# Shaping a minibinder for a Stress responsive A/B Barrel Domain

This site on the Stress responsive A/B Barrel Domain poses a mixed chemical problem. Its helices carry small nonpolar side chains among charged and polar ones, while nearby strands add a tryptophan and an arginine. A binder has to cover nonpolar surface without stranding polar groups away from water or a partner.

Target sequence: MIKHIVMWTLKEKAEGASKKENIAKMKAMLESLEDKIEEIKAFEVGVNYNDSKAAHDLLLYSEFEDKDALARYQVHPDHVKVAEFVRAVTEDRAVVDYQL

Starting binder, 94 residues with three helices: GNMTSAERAEELYRRLRVFIRLLEMSIEIARRMANREERAEYERVEREGRRLAAEVRVRGREAMRLGPGAPAVLERILDEVYDVMTKLQEFVGL

Backbone model:
Amino acid sequence: MIKHIVMWTLKEKAEGASKKENIAKMKAMLESLEDKIEEIKAFEVGVNYNDSKAAHDLLLYSEFEDKDALARYQVHPDHVKVAEFVRAVTEDRAVVDYQL
Amino acid sequence: GNMTSAERAEELYRRLRVFIRLLEMSIEIARRMANREERAEYERVEREGRRLAAEVRVRGREAMRLGPGAPAVLERILDEVYDVMTKLQEFVGL
Repeated sequence: MIKHIVMWTLKEKAEGASKKENIAKMKAMLESLEDKIEEIKAFEVGVNYNDSKAAHDLLLYSEFEDKDALARYQVHPDHVKVAEFVRAVTEDRAVVDYQL
Repeated sequence: GNMTSAERAEELYRRLRVFIRLLEMSIEIARRMANREERAEYERVEREGRRLAAEVRVRGREAMRLGPGAPAVLERILDEVYDVMTKLQEFVGL
């Protein structure tokens, strides 16, 4: 099982909306993927309540059977559609991929 | 019992063919998403990815002729393809 974890900071304003509005929209769009992409074995979106200097705004925790499944997820049309919005509203991204 | 080296190599080779297609799709997706400031970096990764796709088709066929050593070589080739796909995801953001 591969764990794919991504954290973002969002722009203060983007796509005609505030950071708060875009966090809510991004969370909903990400959550919609779980029903659309069969490769997803676990999928959780967390909004960070911590406002410290090191804090990111949003986290995705996801699980995939293997590297093949993760690769198919990454090119999936619904993933691409959500990624377009993510790119438009985010400022910084950090990622950790690991396997136990 | 267990999968033989030849059976394992055949499975890995089938996966490699799929991975090459996924790499090519990843290049196209990243092209669409890379912004102006990322253009030079994207083009470098694109060149690496296209060169790798061509190389690994040949290396994959050659690996299938190695007998018991084939699975290990194919696994390394798959890792190389996966690594470039990971670089391309920097432009996609998810």

Every structure and every effect on binding described here comes from computation, not from experiment.

## Round 1

Q: Binder Val92 grazes target His79, Ala83 and Arg87, while the binder's terminal Leu94 nestles against target Trp8, Leu30, His79, Val82 and Ala83. What do Val92Glu and Leu94Ser do together?

A: The modelled interface deteriorates sharply. Serine forms hydrogen bonds with target His4 and His79 but gives up leucine's packing, and binder Glu90 loses its salt bridge to target Arg93. Vacating a largely nonpolar pocket is the likely cost, though Val92Glu may contribute.

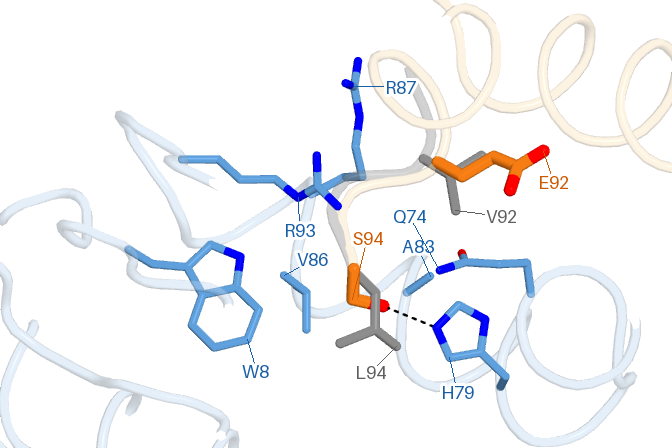
Leu94Ser and Val92Glu, with old side chains gray, new ones orange, and target residues including Trp8, His79 and Arg87 blue. These views use one predicted model apiece and draw its polar contacts as dashes; a bond that most other predictions lack is treated as absent in the text.

## Round 2

Q: Asp79, on binder helix 3, forms a salt bridge with target Lys67. How does Asp79Tyr fare?

A: It comes out behind in the prediction. Tyrosine only brushes the lysine, and binder Phe19 loses its contact there too. A neutral ring probably cannot replace the charge pair.

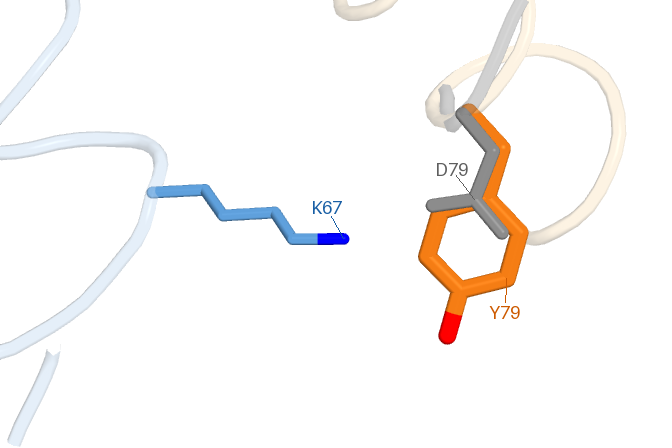
Asp79Tyr beside target Lys67.

## Round 3

Q: Arg32, on binder helix 1, pairs with target Glu84. What follows from Arg32Lys?

A: The mutation is predicted to be tolerated, with little change, and the starting design remains the running best. Lysine finds no lasting partner, suggesting that this salt bridge contributes little.

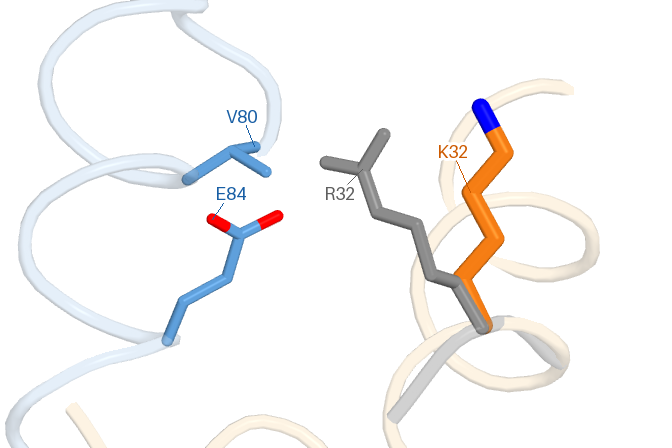
Arg32Lys with target Val80 and Glu84.

## Round 4

Q: Met85, on binder helix 3, rests against target Ala71. What does Met85Ala do?

A: It is expected to reduce affinity greatly. Alanine makes no stable contact and the binder shifts, bringing its Val18 onto target Ala71 and Arg72. Position 85 seems to need bulk to seat the helices.

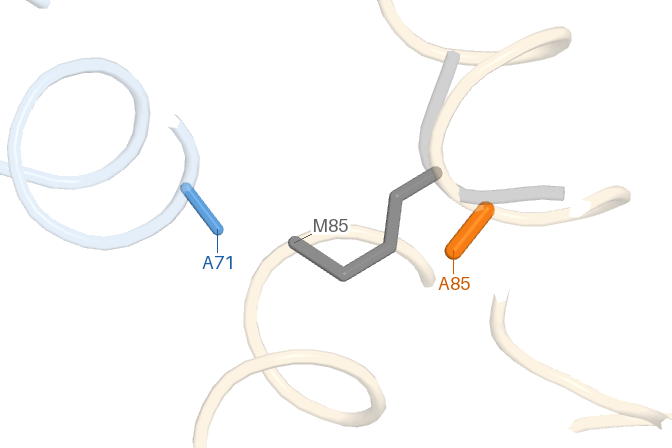
Met85Ala with target Ala71.

## Round 5

Q: On binder helix 3, Gln89 lies against target Gln74, and Phe91 has a backbone hydrogen bond with target Arg87. How do Gln89Asn and Phe91Glu fare together?

A: The predicted effect is negative. Asparagine adds a hydrogen bond to Gln74, but glutamate has no lasting contact, and binder Met33 and Glu90 also lose interactions. These losses may outweigh the gain, although neither mutation is isolated.

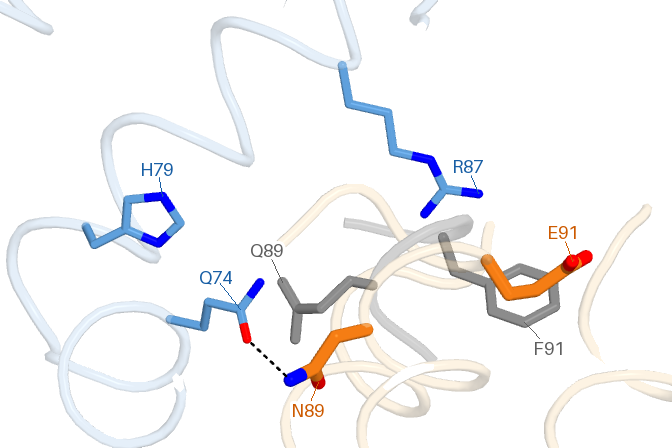
Gln89Asn and Phe91Glu with target Gln74, His79 and Arg87.

## Round 6

Q: Arg15, on binder helix 1, lies against target Asp68 and forms a salt bridge with it. What happens with Arg15Val?

A: The modelled interface deteriorates. Valine loses both interactions, presumably because it has neither the reach nor the charge to engage the carboxylate.

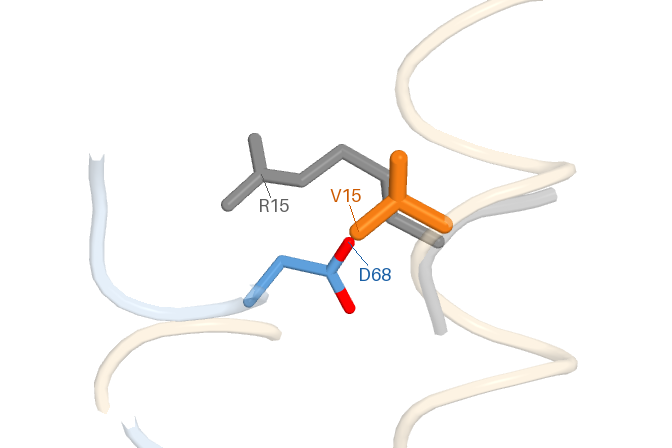
Arg15Val with target Asp68.

## Round 7

Q: Tyr82, on binder helix 3, leans on target Lys67 and Leu70. What is the effect of Tyr82Lys?

A: It is predicted to be damaging. The new lysine still touches Lys67 and pairs with target Asp68, but the Leu70 contact and binder Asp79's salt bridge disappear. A positive charge may suit the space beside Lys67 less well than a ring does.

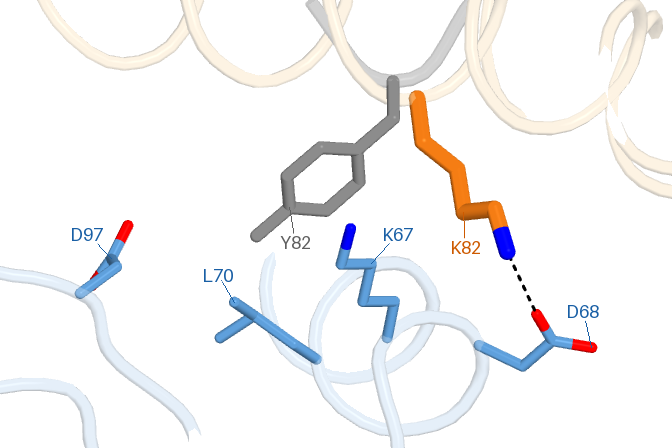
Tyr82Lys with target Lys67, Asp68 and Leu70.

## Round 8

Q: Binder Met85 sits on target Ala71. How does Met85His compare?

A: It comes out ahead in the prediction and becomes the running best. Histidine keeps the Ala71 contact and hydrogen-bonds to target Gln74, while binder Leu94 gains contacts with target Val86 and Arg93. Binder Phe19 and Leu22 each lose a contact, but a ring offering both bulk and polarity appears to more than compensate.

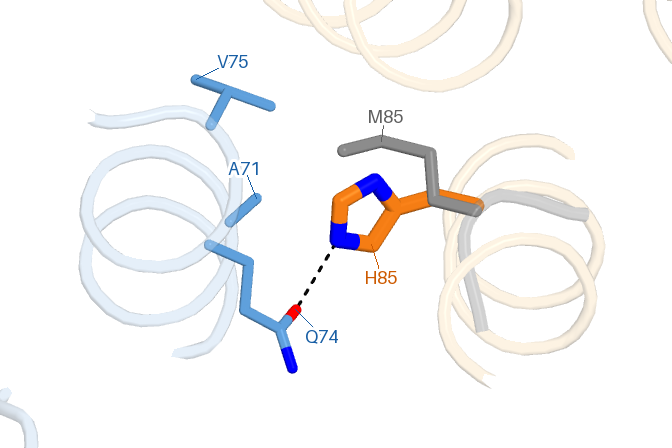
Met85His with target Ala71, Gln74 and Val75.

## Round 9

Q: Met33, on binder helix 1, now touches target Ala83, Glu84 and Arg87. What does Met33Leu bring?

A: It is expected to enhance affinity, and joins His85 in the running best. Leucine covers Ala83 and Glu84 and has a backbone hydrogen bond with Arg87, while binder Leu22 regains target Ala71. The less flexible side chain may help the helix settle.

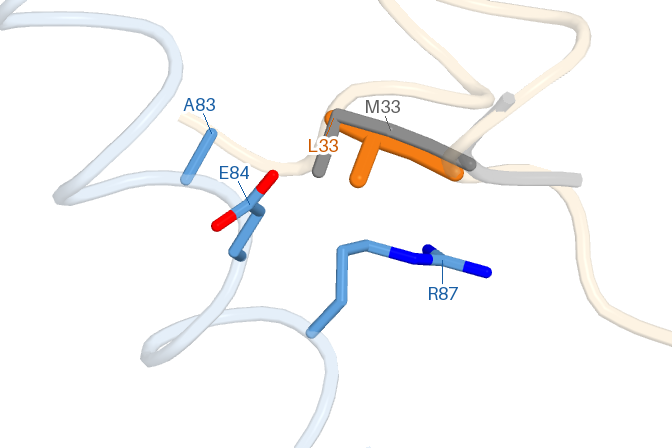
Met33Leu with target Ala83, Glu84 and Arg87.

## Round 10

Q: Ile29, on binder helix 1, spans target Val75 and Val80. What comes of Ile29Val?

A: The prediction puts it behind the running best. Valine reaches only Val80, and binder Leu22 and Leu33 lose target Ala71 and Ala83, respectively. Packing along the helix may have loosened.

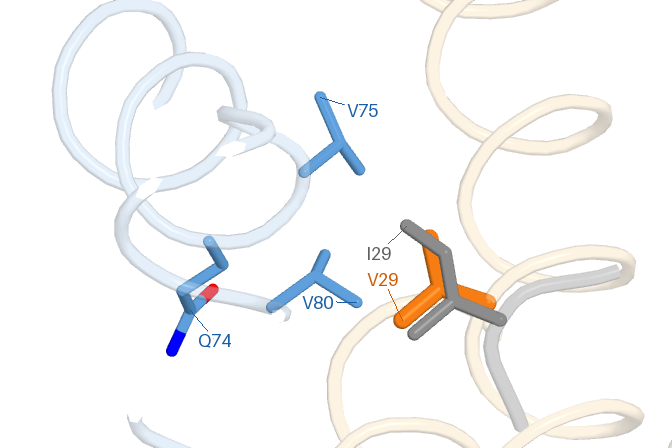
Ile29Val with target Gln74, Val75 and Val80.

## Round 11

Q: With binder Ile29 still against those two target valines, what does Ile29Asn do?

A: The predicted effect is about neutral, and isoleucine stays. Asparagine also touches only Val80, and binder Leu33 again loses target Ala83, though binder Leu22 keeps its contacts. Losing Val75 therefore cannot alone explain valine's result, and the contacts leave the difference uncertain.

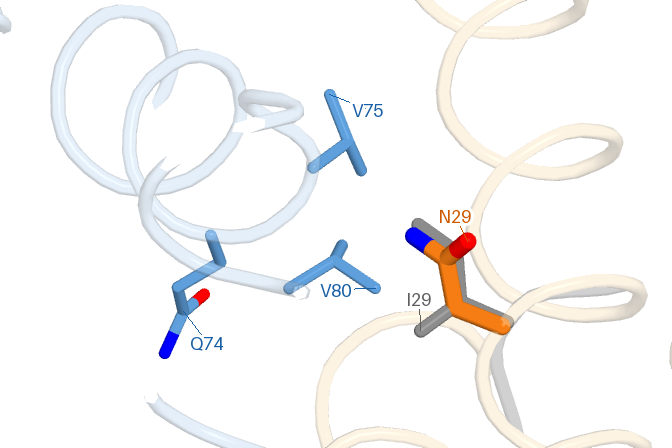
Ile29Asn with target Gln74, Val75 and Val80.

## Round 12

Q: Leu22, on binder helix 1, meets target Ala71 and Arg72, and binder Leu94 occupies the pocket at target Trp8. How do Leu22Ser and Leu94Phe fare?

A: Together they are expected to reduce affinity. Phenylalanine reaches more of the pocket, including target Val6 and Tyr73, whereas serine scarcely meets the target. Lost helix packing or a crowded pocket could be responsible.

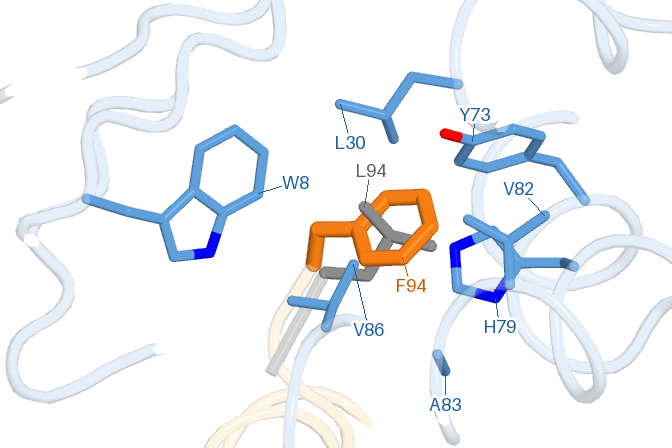
Leu94Phe among target residues including Trp8, Leu30, Tyr73 and Val86.

## Round 13

Q: Val92, on binder helix 3, only skims target His79, Ala83 and Arg87. What does Val92Tyr do?

A: The modelled interface deteriorates. Tyrosine presses against target Gln74 and His79, and binder His85 loses its hydrogen bond to Gln74. The ring may displace an interaction worth more than its own.

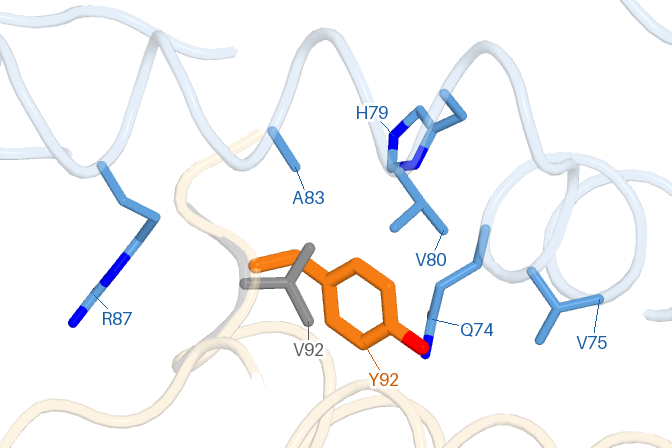
Val92Tyr near target Gln74, His79 and Ala83.

## Round 14

Q: Binder Asp79 now hardly reaches target Lys67, and Gly93, in the binder's tail, has a backbone hydrogen bond with target Trp8. What follows from Asp79Glu and Gly93Asp?

A: The pair is predicted to be damaging. Aspartate keeps the backbone bond and adds a salt bridge to target Arg87, while glutamate finds no stable partner. The tail may need glycine's flexibility, but the two effects cannot be separated.

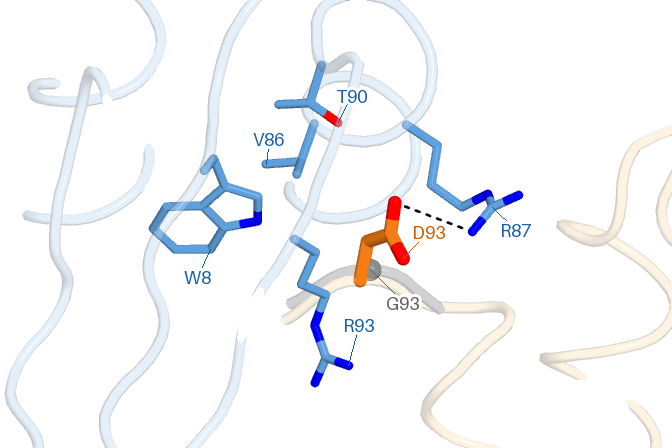
Gly93Asp with target Trp8, Arg87 and Arg93.

## Round 15

Q: Binder Leu22 contacts target Ala71 and Arg72, and binder Gln89 contacts target Gln74. How do Leu22Met and Gln89Asn compare?

A: They come out behind in the prediction. Both positions keep their partners and methionine adds target Val75, so the contacts offer no explanation. Gln89Asn appears in two unfavorable pairs but is not tested alone.

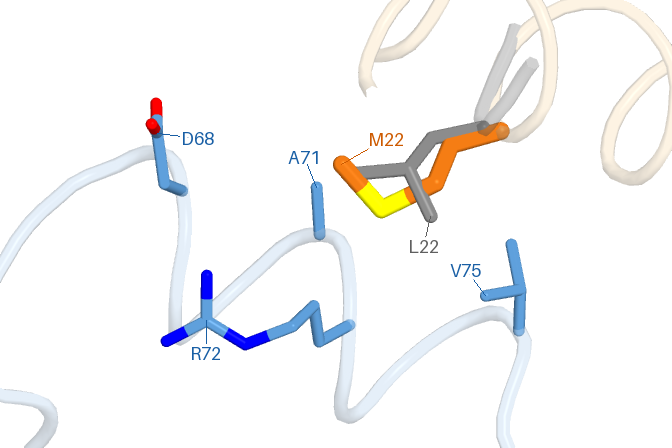
Leu22Met with target Ala71, Arg72 and Val75.

## Round 16

Q: Phe19, on binder helix 1, covers target Asp68 and Ala71, while Asn35, in a binder loop, grazes target Arg87. What happens with Phe19Met and Asn35Thr?

A: The modelled interface improves, and both enter the running best. Their partners are unchanged, but binder Tyr82 gains a hydrogen bond to Asp68. Slimmer methionine may make room for it, though neither mutation can be credited alone.

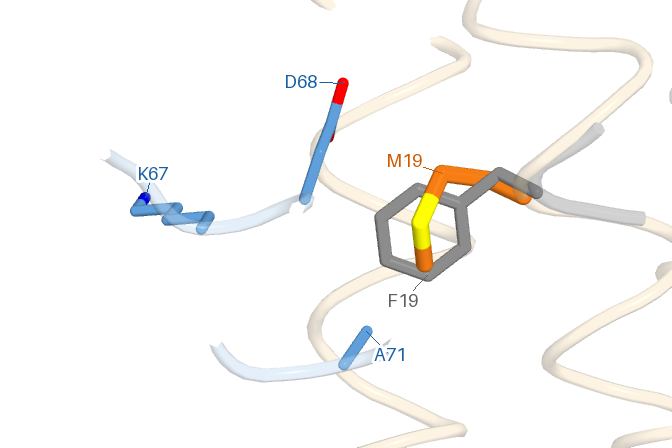
Phe19Met with target Lys67, Asp68 and Ala71.

## Round 17

Q: Binder Arg15 holds a salt bridge with target Asp68. What does Arg15Lys do?

A: The predicted effect is negative. Lysine keeps the bridge, so charge alone seems insufficient. Arginine's longer reach and broad guanidinium group may fit the carboxylate better.

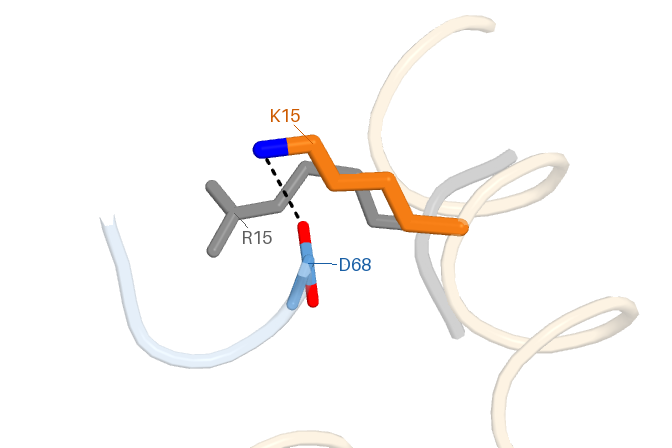
Arg15Lys with target Asp68.

## What this target wants from a binder

The overall best design carries Phe19Met, Met33Leu, Asn35Thr and Met85His, and comes out far ahead of the start in the prediction.

Final sequence: GNMTSAERAEELYRRLRVMIRLLEMSIEIARRLATREERAEYERVEREGRRLAAEVRVRGREAMRLGPGAPAVLERILDEVYDVHTKLQEFVGL

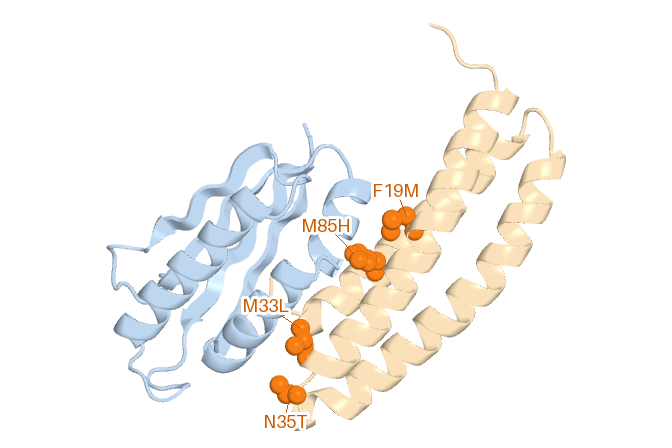
The final complex, with the target pale blue, the binder pale orange and the side chains that differ from the start as orange spheres.

The predictions favor a binder tail with flexible Gly93 and nonpolar Leu94 at the target's Trp8 pocket, although both positions were changed only in paired mutations. On binder helix 3, they favor His85, which covers target Ala71 while bonding to Gln74, and aromatic Tyr82 beside target Lys67 and Asp68. On binder helix 1, they favor Arg15 opposite Asp68 and nonpolar packing from Met19, Leu22 and Leu33. Binder position 29 accepts isoleucine or asparagine, and position 32 arginine or lysine.

The predictions disfavor shrinking binder position 85 to alanine, placing valine at 29 or lysine at 82, swapping Arg15 for valine or lysine, and introducing tyrosine at 79 or 92. Extra contacts do not guarantee a better modelled interface, especially when they disturb a neighbor's hydrogen bond.